# An antibody Fv against a Salinivibrio DUF3293 protein

A glutamine on one of the target's helices sits among the heavy-chain loops of the starting antibody, while a nearby arginine faces the light chain. The target is a DUF3293 domain-containing protein from Salinivibrio, and the sequence may represent one domain of it.

Target sequence: MCDPDNQQELWKTYQSIAFHAPQAPDAEAFAILTAFNPRSQPLSEKENQSRNAQLESAMTQQGIRYWPMNGGAPDGSWYEPGFAVAVDKHEAMLLAQQWQQNAIYWVENDSLWLLPVLMDAFTPQSLNVRFSSLFTAATR

Starting Fv: VH: QVQLVQSGAEVKKPGASVKVSCKASGYTFTDHYIHWVRQAPGQGLEWMGYIYPLTGLTKYNEKFRGKATMTSDTSASTAYMELSSLRSDDTAVYYCARPDDDDPYFAYWGQGTTVTVSS VL: DIVMTQSPSTLSASVGDRVTITCKASQDVKKYVAWYQQKPGKAPKLLISDASNLQSGVPSRFSGSGSGTEFTLTISSLQPDDFATYFCQQSLKSPATFGQGTKLEIK

In silico complex, binder last:
Amino acid sequence: MCDPDNQQELWKTYQSIAFHAPQAPDAEAFAILTAFNPRSQPLSEKENQSRNAQLESAMTQQGIRYWPMNGGAPDGSWYEPGFAVAVDKHEAMLLAQQWQQNAIYWVENDSLWLLPVLMDAFTPQSLNVRFSSLFTAATR
Amino acid sequence: QVQLVQSGAEVKKPGASVKVSCKASGYTFTDHYIHWVRQAPGQGLEWMGYIYPLTGLTKYNEKFRGKATMTSDTSASTAYMELSSLRSDDTAVYYCARPDDDDPYFAYWGQGTTVTVSS
Amino acid sequence: DIVMTQSPSTLSASVGDRVTITCKASQDVKKYVAWYQQKPGKAPKLLISDASNLQSGVPSRFSGSGSGTEFTLTISSLQPDDFATYFCQQSLKSPATFGQGTKLEIK
């Protein structure tokens, strides 16, 4: 169980975010999520890559459309490989729970939201920003 | 070499149930989801749902929730789909299908199982 | 759910004809449409993925095009083996949904 002070700091940290991928997702509504670092607890690079490969395979097998999407600090100090995923909000929450993610991002009509998944003390929060303003088209 | 082989045709009376099997070979059964698709006589295809054999995870099209139950037996490399409380409009061909490794479209299909419900 | 509507429902044609089958989506599905061929008593066969990508082993007389809400399957010179029913399917939004089918019959 995470320290309550840790969850407050994590929630604040999640609100300061930037995204990059080779191109914007080919959809108007999507979730952004990853299998990296379940419950925000660091795993090795090899374990995280294996988890993302398994998530990608599961999405393909479920018939879910997805695109690469990296998320990270706006100053570039860290990032996590992930996916933009074209499912409805409820399905996105279930997927995130299966992969033990504390929270996910939700984009609808270019509006960006932060959705708690395993973080019971929080409720969905608009980040009052357009996704496109935080997105950079880049291969790396 | 991926192959999905389904059980034979069934004739049932209204109110009965039927369990269709789909035996997989040519790949690791627990690595891939098995989908079920219905085709009523002279009609198009309807996606019914899937099962993930490794965990037993299922998802159902809302139209078939309560009607269909999907299970699997990993030791037999076989997926099952059971239809309950059969009605005449459950008469259809039922397919199992599997996506390719990197593509969500159904690259592999069973031969189909005809279920006929008549008094 | 996204509704896929095919036209025509039945198409009569002769060997050697060029035929076109249309599929319309109720919402923008980008390029994420597949086409399947089904012969009587047999399972569907995947022909085309992502609107235009021909599957391995499918004859080059088959082609697909379209994006957004309107998609076509074209057979450039109809062969006897091509008389079948054809289905489109979208895969942008779950659940995947299929068209009602187009039956291609010999004239």
């Amino acid at each position: 169980m995470c320290d309550p002070d840790n969850q407050q700091e994590l929630w604040k940290t999640y609100q300061s975010i930037a995204f990059h991928a080779p191109q914007a997702p080919d959809a108007e509504a999507f979730a952004i999520l990853t299998a990296f670092n379940p419950r925000s607890q660091p795993l090795s690079e090899k374990e995280n890559q294996s988890r993302n490969a398994q998530l990608e395979s599961a999405m393909t097998q479920q018939g879910i459309r997805y695109w690469p999407m990296n998320g990270g600090a706006p100053d570039g100090s860290w990032y996590e490989p992930g996916f933009a995923v074209a499912v409805d909000k409820h399905e996105a929450m279930l997927l995130a729970q299966q992969w033990q993610q504390n929270a996910i991002y939700w984009v609808e009509n270019d509006s960006l939201w932060l959705l708690p998944v395993l973080m019971d003390a929080f409720t969905p929060q608009s980040l009052n920003v357009r996704f496109s303003s935080l997105f950079t088209a880049a291969t790396r | 070499q991926v192959q999905l082989v389904q059980s034979g045709a069934e004739v049932k009376k209204p109110g009965a149930s039927v369990k269709v099997s789909c035996k997989a070979s040519g790949y690791t059964f627990t690595d891939h989801y098995i989908h079920w698709v219905r085709q009523a006589p002279g009609q198009g295809l309807e996606w019914m749902g899937y099962i993930y054999p490794l965990t037993g995870l299922t998802k159902y099209n809302e139209k078939f929730r309560g009607k269909a139950t999907m299970t699997s037996d990993t030791s037999a490399s076989t997926a099952y789909m059971e239809l309950s409380s059969l009605r005449s409009d459950d008469t259809a061909v039922y397919y199992c299908a599997r996506p390719d490794d990197d593509d969500p479209y159904f690259a592999y299909w069973g031969q189909g199982t005809t279920v006929t419900v008549s008094s | 759910d996204i509704v896929m509507t095919q036209s025509p429902s039945t198409l009569s044609a002769s060997v050697g004809d060029r035929v076109t089958i249309t599929c319309k989506a109720s919402q923008d599905v980008k390029k994420y449409v597949a086409w399947y061929q089904q012969k009587p008593g047999k399972a569907p066969k995947l022909l085309i993925s992502d609107a235009s990508n021909l599957q391995s082993g499918v004859p080059s007389r088959f082609s697909g095009s379209g994006s957004g809400t309107e998609f076509t399957l074209t057979i450039s010179s109809l062969q006897p083996d091509d008389f079948a029913t054809y289905f489109c399917q979208q895969s942008l939004k779950s659940p995947a949904t299929f068209g009602q089918g187009t039956k291609l019959e010999i004239k």

Every structure and every effect on binding reported here comes from computation, not experiment. Numbering runs sequentially along each chain. Binder residues carry H: for heavy or L: for light, and target residues have no prefix. Each trial mutates the template, meaning the best design so far, and is compared with it.

At the start, H:H32, H:Y33, H:H35, H:P99 and H:D100 gather around the glutamine, Q61. H:Y33 and H:Y50 lie against Q62, and H:K59 forms a salt bridge with E91. The arginine, R65, meets H:Y105, L:Y32, L:D50, L:S91 and L:L92.

## Around Q62, T60 and A27

Trial 1 examines H:Y33N/L:L92F. Predicted binding is greatly diminished, and the template stays. Before the change, H:Y33 rests against Q61 and Q62 and hydrogen-bonds to Q62, while L:L92 leans on R65. The variant has no reliably modelled pose, so its contacts cannot be read. Asparagine lacks the reach and broad face of tyrosine, but this trial alone cannot assign the loss to either mutation.

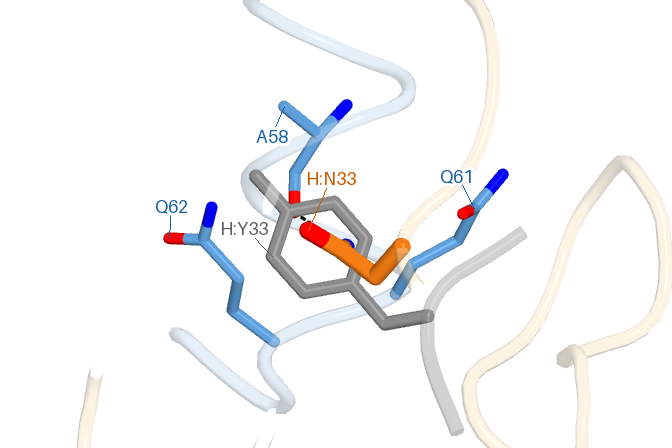
H:Y33N beside target A58, Q61 and Q62, with the old side chain in gray, the new one in orange and the target's residues in blue. In every panel, a dashed line is a polar contact in that particular model; only those that persist from model to model count as bonds in the text.

In trial 2, H:D102K is likely a wash for predicted binding and is not kept. Aspartate and lysine alike only graze T60 from this CDR-H3 position. Indifference to a charge reversal suggests that the side chain has no important electrostatic partner.

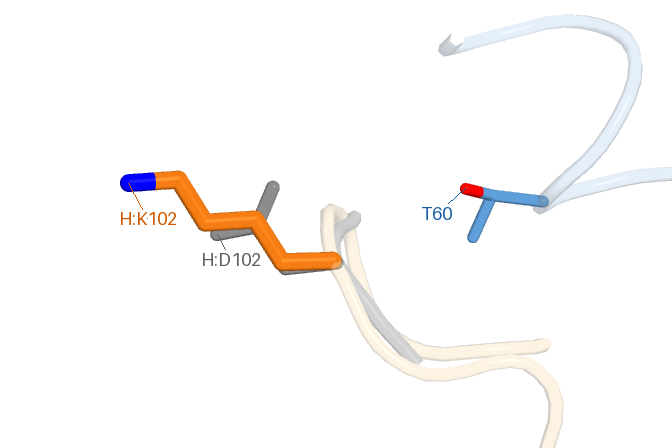
H:D102K beside target T60.

Trial 3 enters L:L92F alone, and the computed effect is strongly favorable for binding. In CDR-L3, the leucine's contact with R65 gives way to a phenylalanine contact with A27, and the original hydrogen bond from L:S91 to R65 is lost. The larger ring plausibly covers the small, nonpolar alanine well enough to outweigh those losses. This variant becomes the template, and its result points to H:Y33N as the damaging mutation in trial 1.

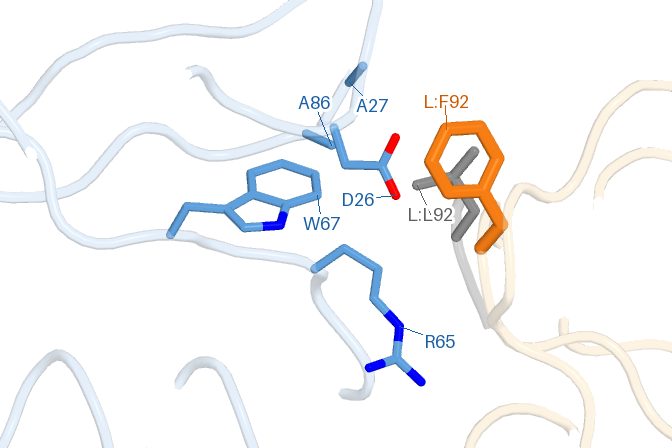
L:L92F with target D26, A27, R65, W67 and A86.

In trial 4, H:D102K on the new template keeps predicted binding steady. Position 102 again only brushes T60, with either side chain. Elsewhere the salt bridge between L:D50 and R65 disappears at no evident cost, which suggests that this pairing contributes little. The template is unchanged.

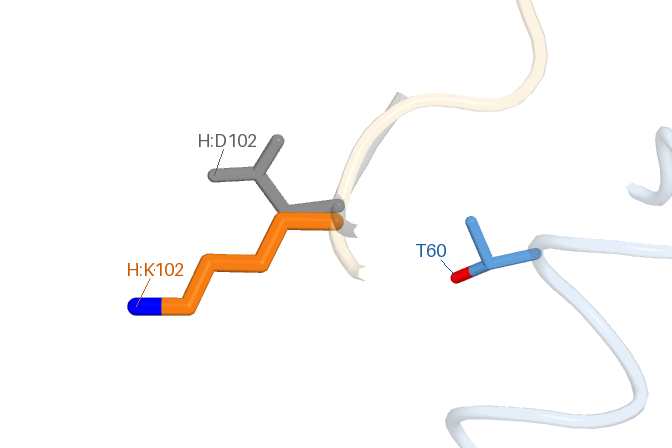
H:D102K and the neighboring target residue T60.

## The light chain at R65 and W67

Once L:Y32D is made in trial 5, the binder is expected to grip the target far more loosely than the template does. This CDR-L1 tyrosine lies against R65 and W67 and hydrogen-bonds to W67, whereas the variant cannot be placed with confidence. An aromatic ring suits the flat faces of arginine and tryptophan. Aspartate offers a charge complementary to R65, but probably too little surface, and it may be repelled by nearby D26. The tyrosine stays.

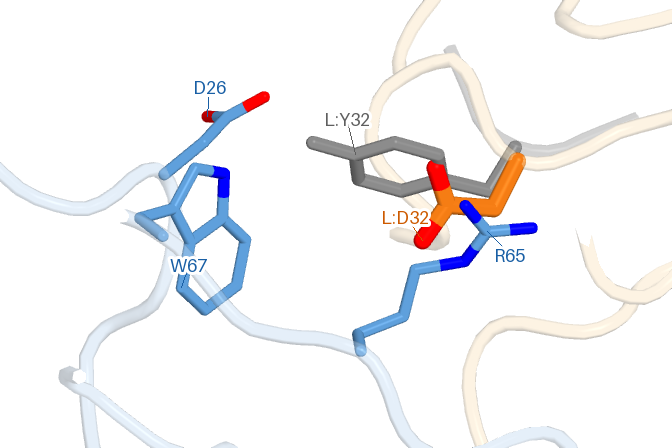
L:Y32D laid onto the template's pose, with target D26, R65 and W67.

In trial 6, H:P99A/L:S91D likely makes a far looser binder, by prediction, and is dropped. In the template, H:P99 makes only glancing contact with Q61, and L:S91 hydrogen-bonds to R65 through its backbone. No dependable complex emerges for the variant. Alanine may relax CDR-H3, or aspartate may fit poorly in CDR-L3, but the two effects cannot be separated.

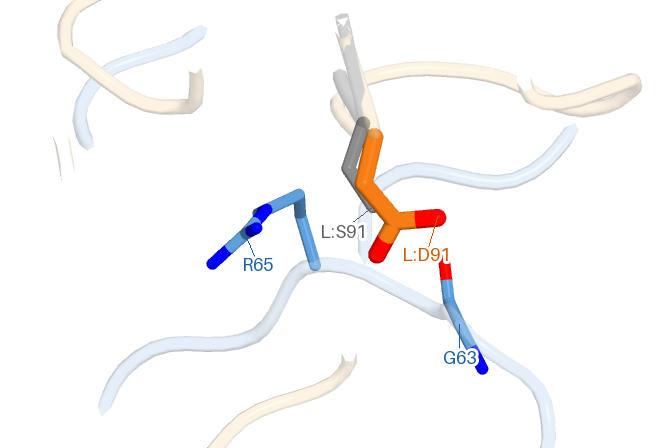
L:S91D laid onto the template's pose, with target G63 and R65.

Trial 7 examines L:S91P. Modelled binding is sharply diminished, so serine is retained. With no trustworthy pose, the fate of the backbone hydrogen bond to R65 is unseen. Proline restricts backbone geometry and removes the amide hydrogen, either of which could distort the loop. A residue that makes contact through its backbone is therefore not necessarily free to vary.

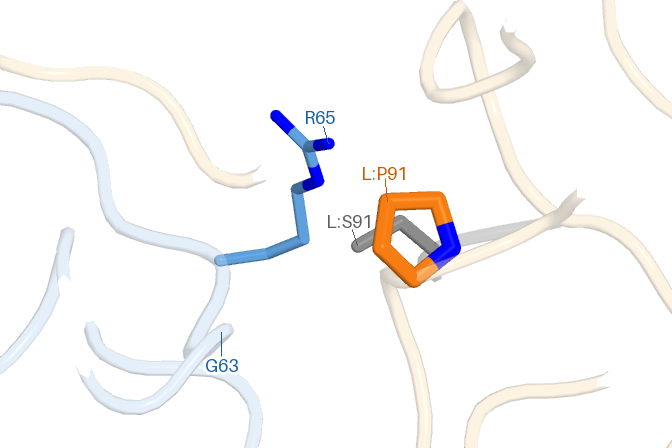
L:S91P superimposed on the template's pose, near target G63 and R65.

## The heavy-chain loops around Q61 and Q62

Trial 8 enters H:H32L/H:D102K, with a favorable predicted effect on binding. Leucine in CDR-H1 sits against Q61 as histidine did, position 102 still only skims T60, and H:P99 gains a firmer contact with Q61. Since H:D102K alone is neutral on the same template, H:H32L is the likelier contributor, perhaps by letting Q61 settle closer to CDR-H3, although a joint effect is possible. Both mutations pass into the template.

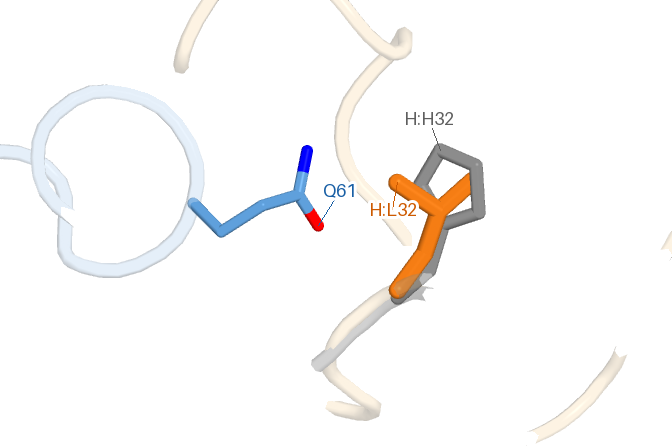
H:H32L beside target Q61.

In trial 9, H:Y50K lowers predicted binding steeply and is set aside. The CDR-H2 tyrosine rests on Q62, and the lysine variant yields no credible pose. A rigid ring can give a glutamine side chain a flat surface to lie on, which a flexible, charged lysine probably cannot supply.

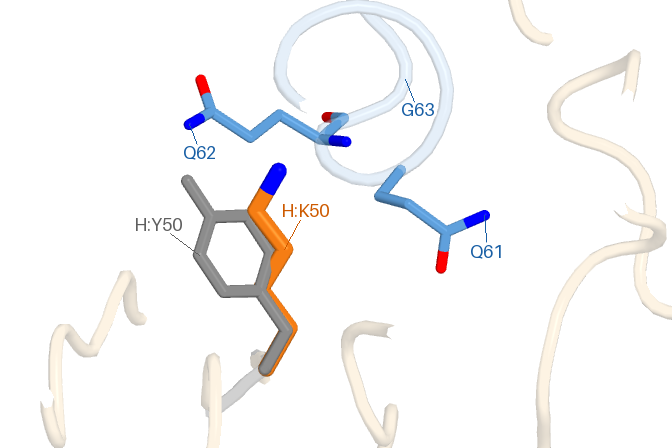
H:Y50K laid onto the template's pose, with target Q61, Q62 and G63.

With H:Y52N made in trial 10, the binder is predicted to hold the target more tightly than the template does. Neither tyrosine nor asparagine keeps a consistent contact with the target from this CDR-H2 position, so the contacts do not explain the gain. The mutation is carried forward.

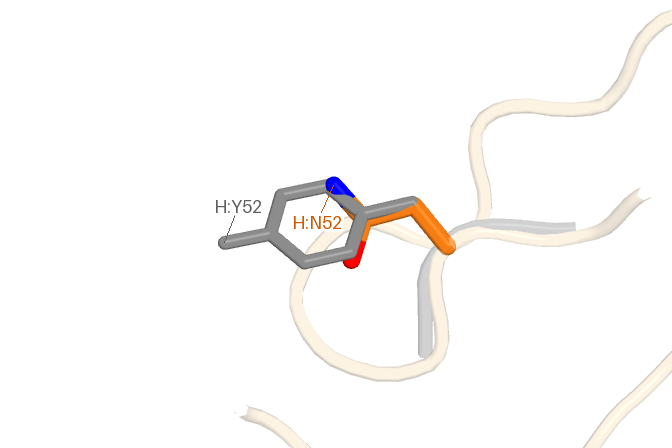
H:Y52N, with no target residue close enough to be drawn.

In trial 11, H:D101G is expected to make a much looser binder than the template. The aspartate only grazes T60 and Q61, and glycine grazes just T60. The larger changes are elsewhere in CDR-H3: H:P99 loses its packing against Q61, H:D100 loses its backbone hydrogen bond to Q61, and H:P104 gains a contact with G63. The aspartate may hold the loop in a shape that flexible glycine does not maintain, and it stays in the template.

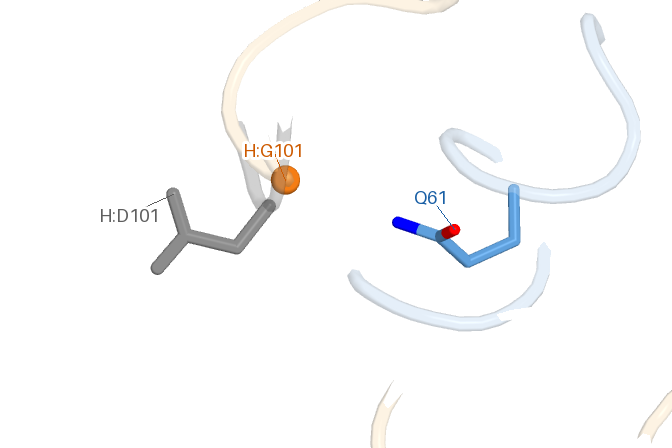
H:D101G beside target Q61.

H:L32T, in trial 12, is likely a wash in the model, and leucine remains. Threonine touches Q61 as leucine does, while H:P104 picks up a contact with G63. Because a small polar residue serves about as well, compact shape may matter more here than hydrophobicity.

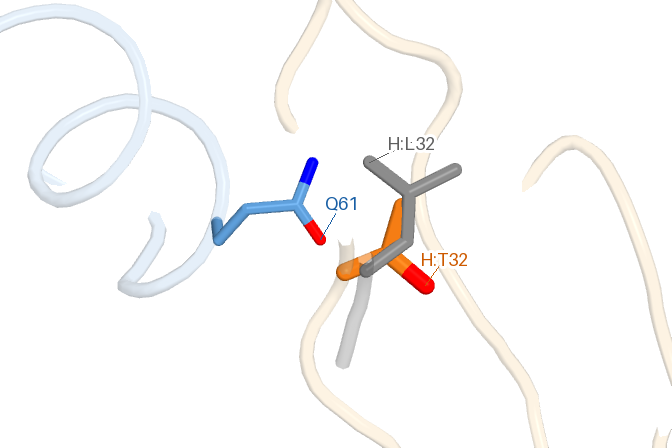
H:L32T beside target Q61.

## The D26 loop and the stretch from Q61 to R65

Trial 13 enters L:K30R, and the computed effect on binding is neutral. Lysine in CDR-L1 lies against D26. Arginine keeps that contact and adds a salt bridge to D26 and a hydrogen bond to its backbone. These polar bonds may only repay the cost of displacing water and ordering a long side chain. The template keeps lysine.

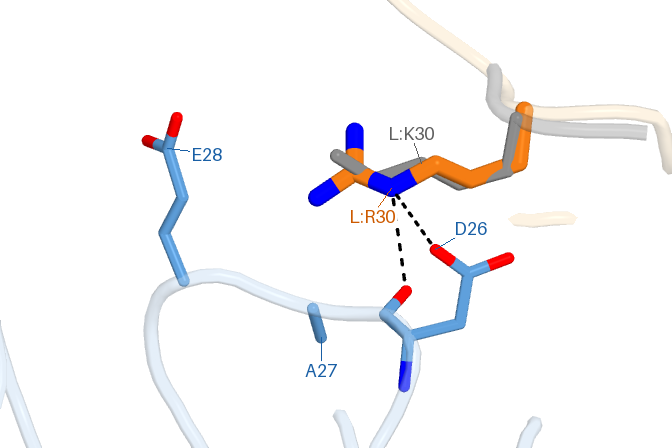
L:K30R with target D26, A27 and E28.

In trial 14, H:Y33H lowers modelled binding by a wide margin and is not adopted. The tyrosine lies across Q61 and Q62, with a backbone hydrogen bond to Q61 and a further hydrogen bond to Q62. The histidine variant finds no convincing pose. As with asparagine in trial 1, a shorter polar side chain seems unable to match tyrosine's combination of surface and reach, even when it is aromatic.

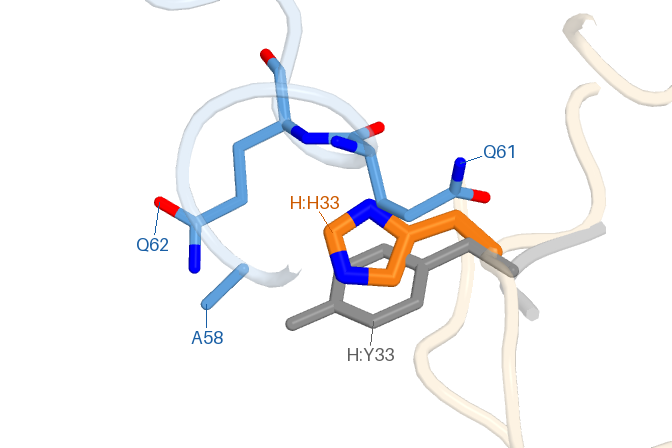
H:Y33H laid onto the template's pose, with target A58, Q61 and Q62.

Once H:P104K is made in trial 15, the predicted grip is far looser than the template's. The CDR-H3 proline nestles against R65, and the variant's placement is too uncertain to give contacts. Lysine both removes a backbone constraint and brings a positive charge toward the arginine, and either could be responsible. Proline is kept.

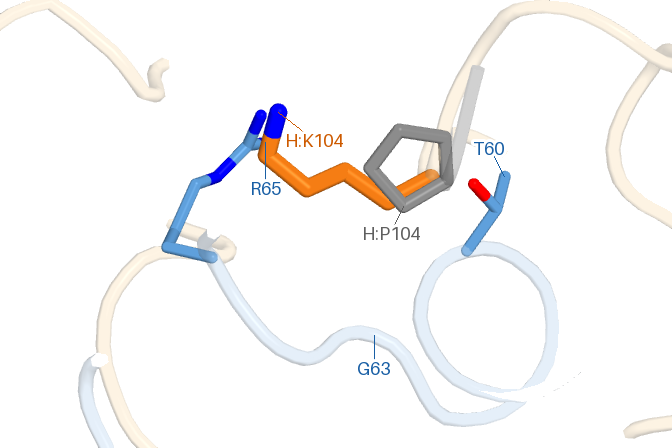
H:P104K laid onto the template's pose, with target T60, G63 and R65.

In trial 16, H:P104W is predicted to make a far looser binder, and the template stands. Proline's contact with R65 again gives way to a complex that cannot be modelled reliably. Tryptophan is uncharged and often stacks well with arginine, so repulsion cannot explain both results. More probably, this position needs proline's small size or its hold on the loop.

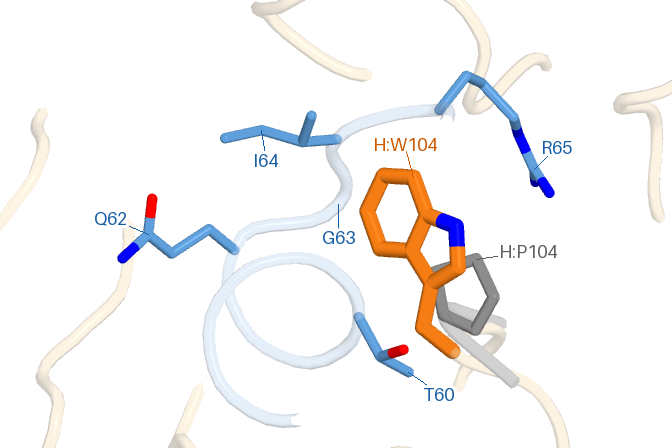
H:P104W laid onto the template's pose, with target T60, Q62, G63, I64 and R65.

Trial 17 examines H:L32Y/L:F92L. Computed binding is greatly diminished, and neither mutation is kept. H:Y32 still touches Q61, but L:L92 leans on R65 where phenylalanine met A27. The backbone hydrogen bond from L:S91 to R65 is lost, and new contacts of H:P104 with G63 and L:Y32 with D26 do not compensate. Trial 3 makes the loss of phenylalanine a plausible cause, though the bulkier H:Y32 may contribute.

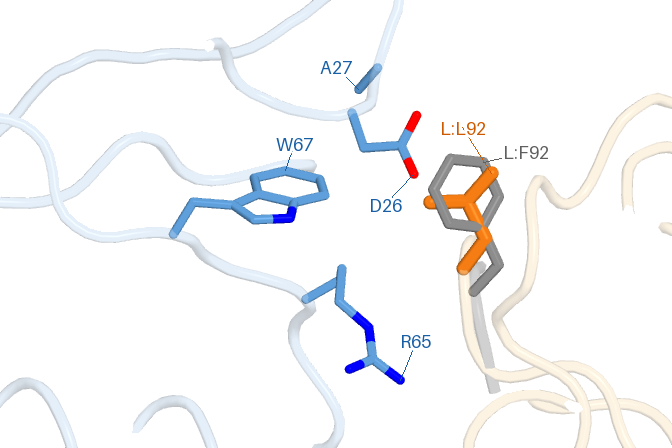
L:F92L with target D26, A27, R65 and W67.

## The whole interface

The best design is the template formed in trial 10, which carries H:H32L/H:Y52N/H:D102K/L:L92F. It is predicted to bind far better than the start, and its interface is modelled with confidence.

Final Fv: VH: QVQLVQSGAEVKKPGASVKVSCKASGYTFTDLYIHWVRQAPGQGLEWMGYINPLTGLTKYNEKFRGKATMTSDTSASTAYMELSSLRSDDTAVYYCARPDDKDPYFAYWGQGTTVTVSS VL: DIVMTQSPSTLSASVGDRVTITCKASQDVKKYVAWYQQKPGKAPKLLISDASNLQSGVPSRFSGSGSGTEFTLTISSLQPDDFATYFCQQSFKSPATFGQGTKLEIK

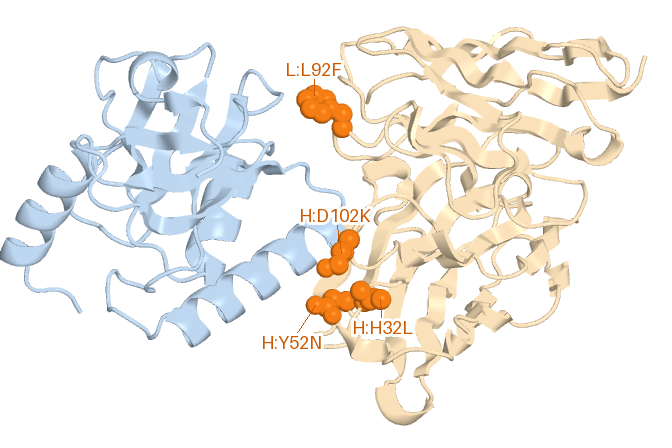
The whole final complex, with the target in pale blue, the binder in pale orange and the side chains that differ from the start as orange spheres.

The predictions favor aromatic side chains across this site: H:Y33 and H:Y50 against the Q61–Q62 pair, L:Y32 against R65 and W67, and L:F92 against A27. They also favor keeping H:D101, H:P104 and L:S91, which appear to shape the loops that meet Q61 and R65. The polar contacts of H:H35 with Q61, H:Y105 with R65 and H:K59 with E91 are present in the final model but are untested by mutation.

Heavy position 32 does well with a compact leucine or threonine, and heavy position 52 prefers asparagine to tyrosine for reasons the contacts do not show. Either charge is tolerated at heavy position 102, as is lysine or arginine at light position 30. The predictions argue against trading the contacting tyrosines for smaller or charged residues, and against glycine at heavy position 101, a large residue at heavy position 104 or proline at light position 91. In these models, close fit and loop shape appear to count for more than an added salt bridge.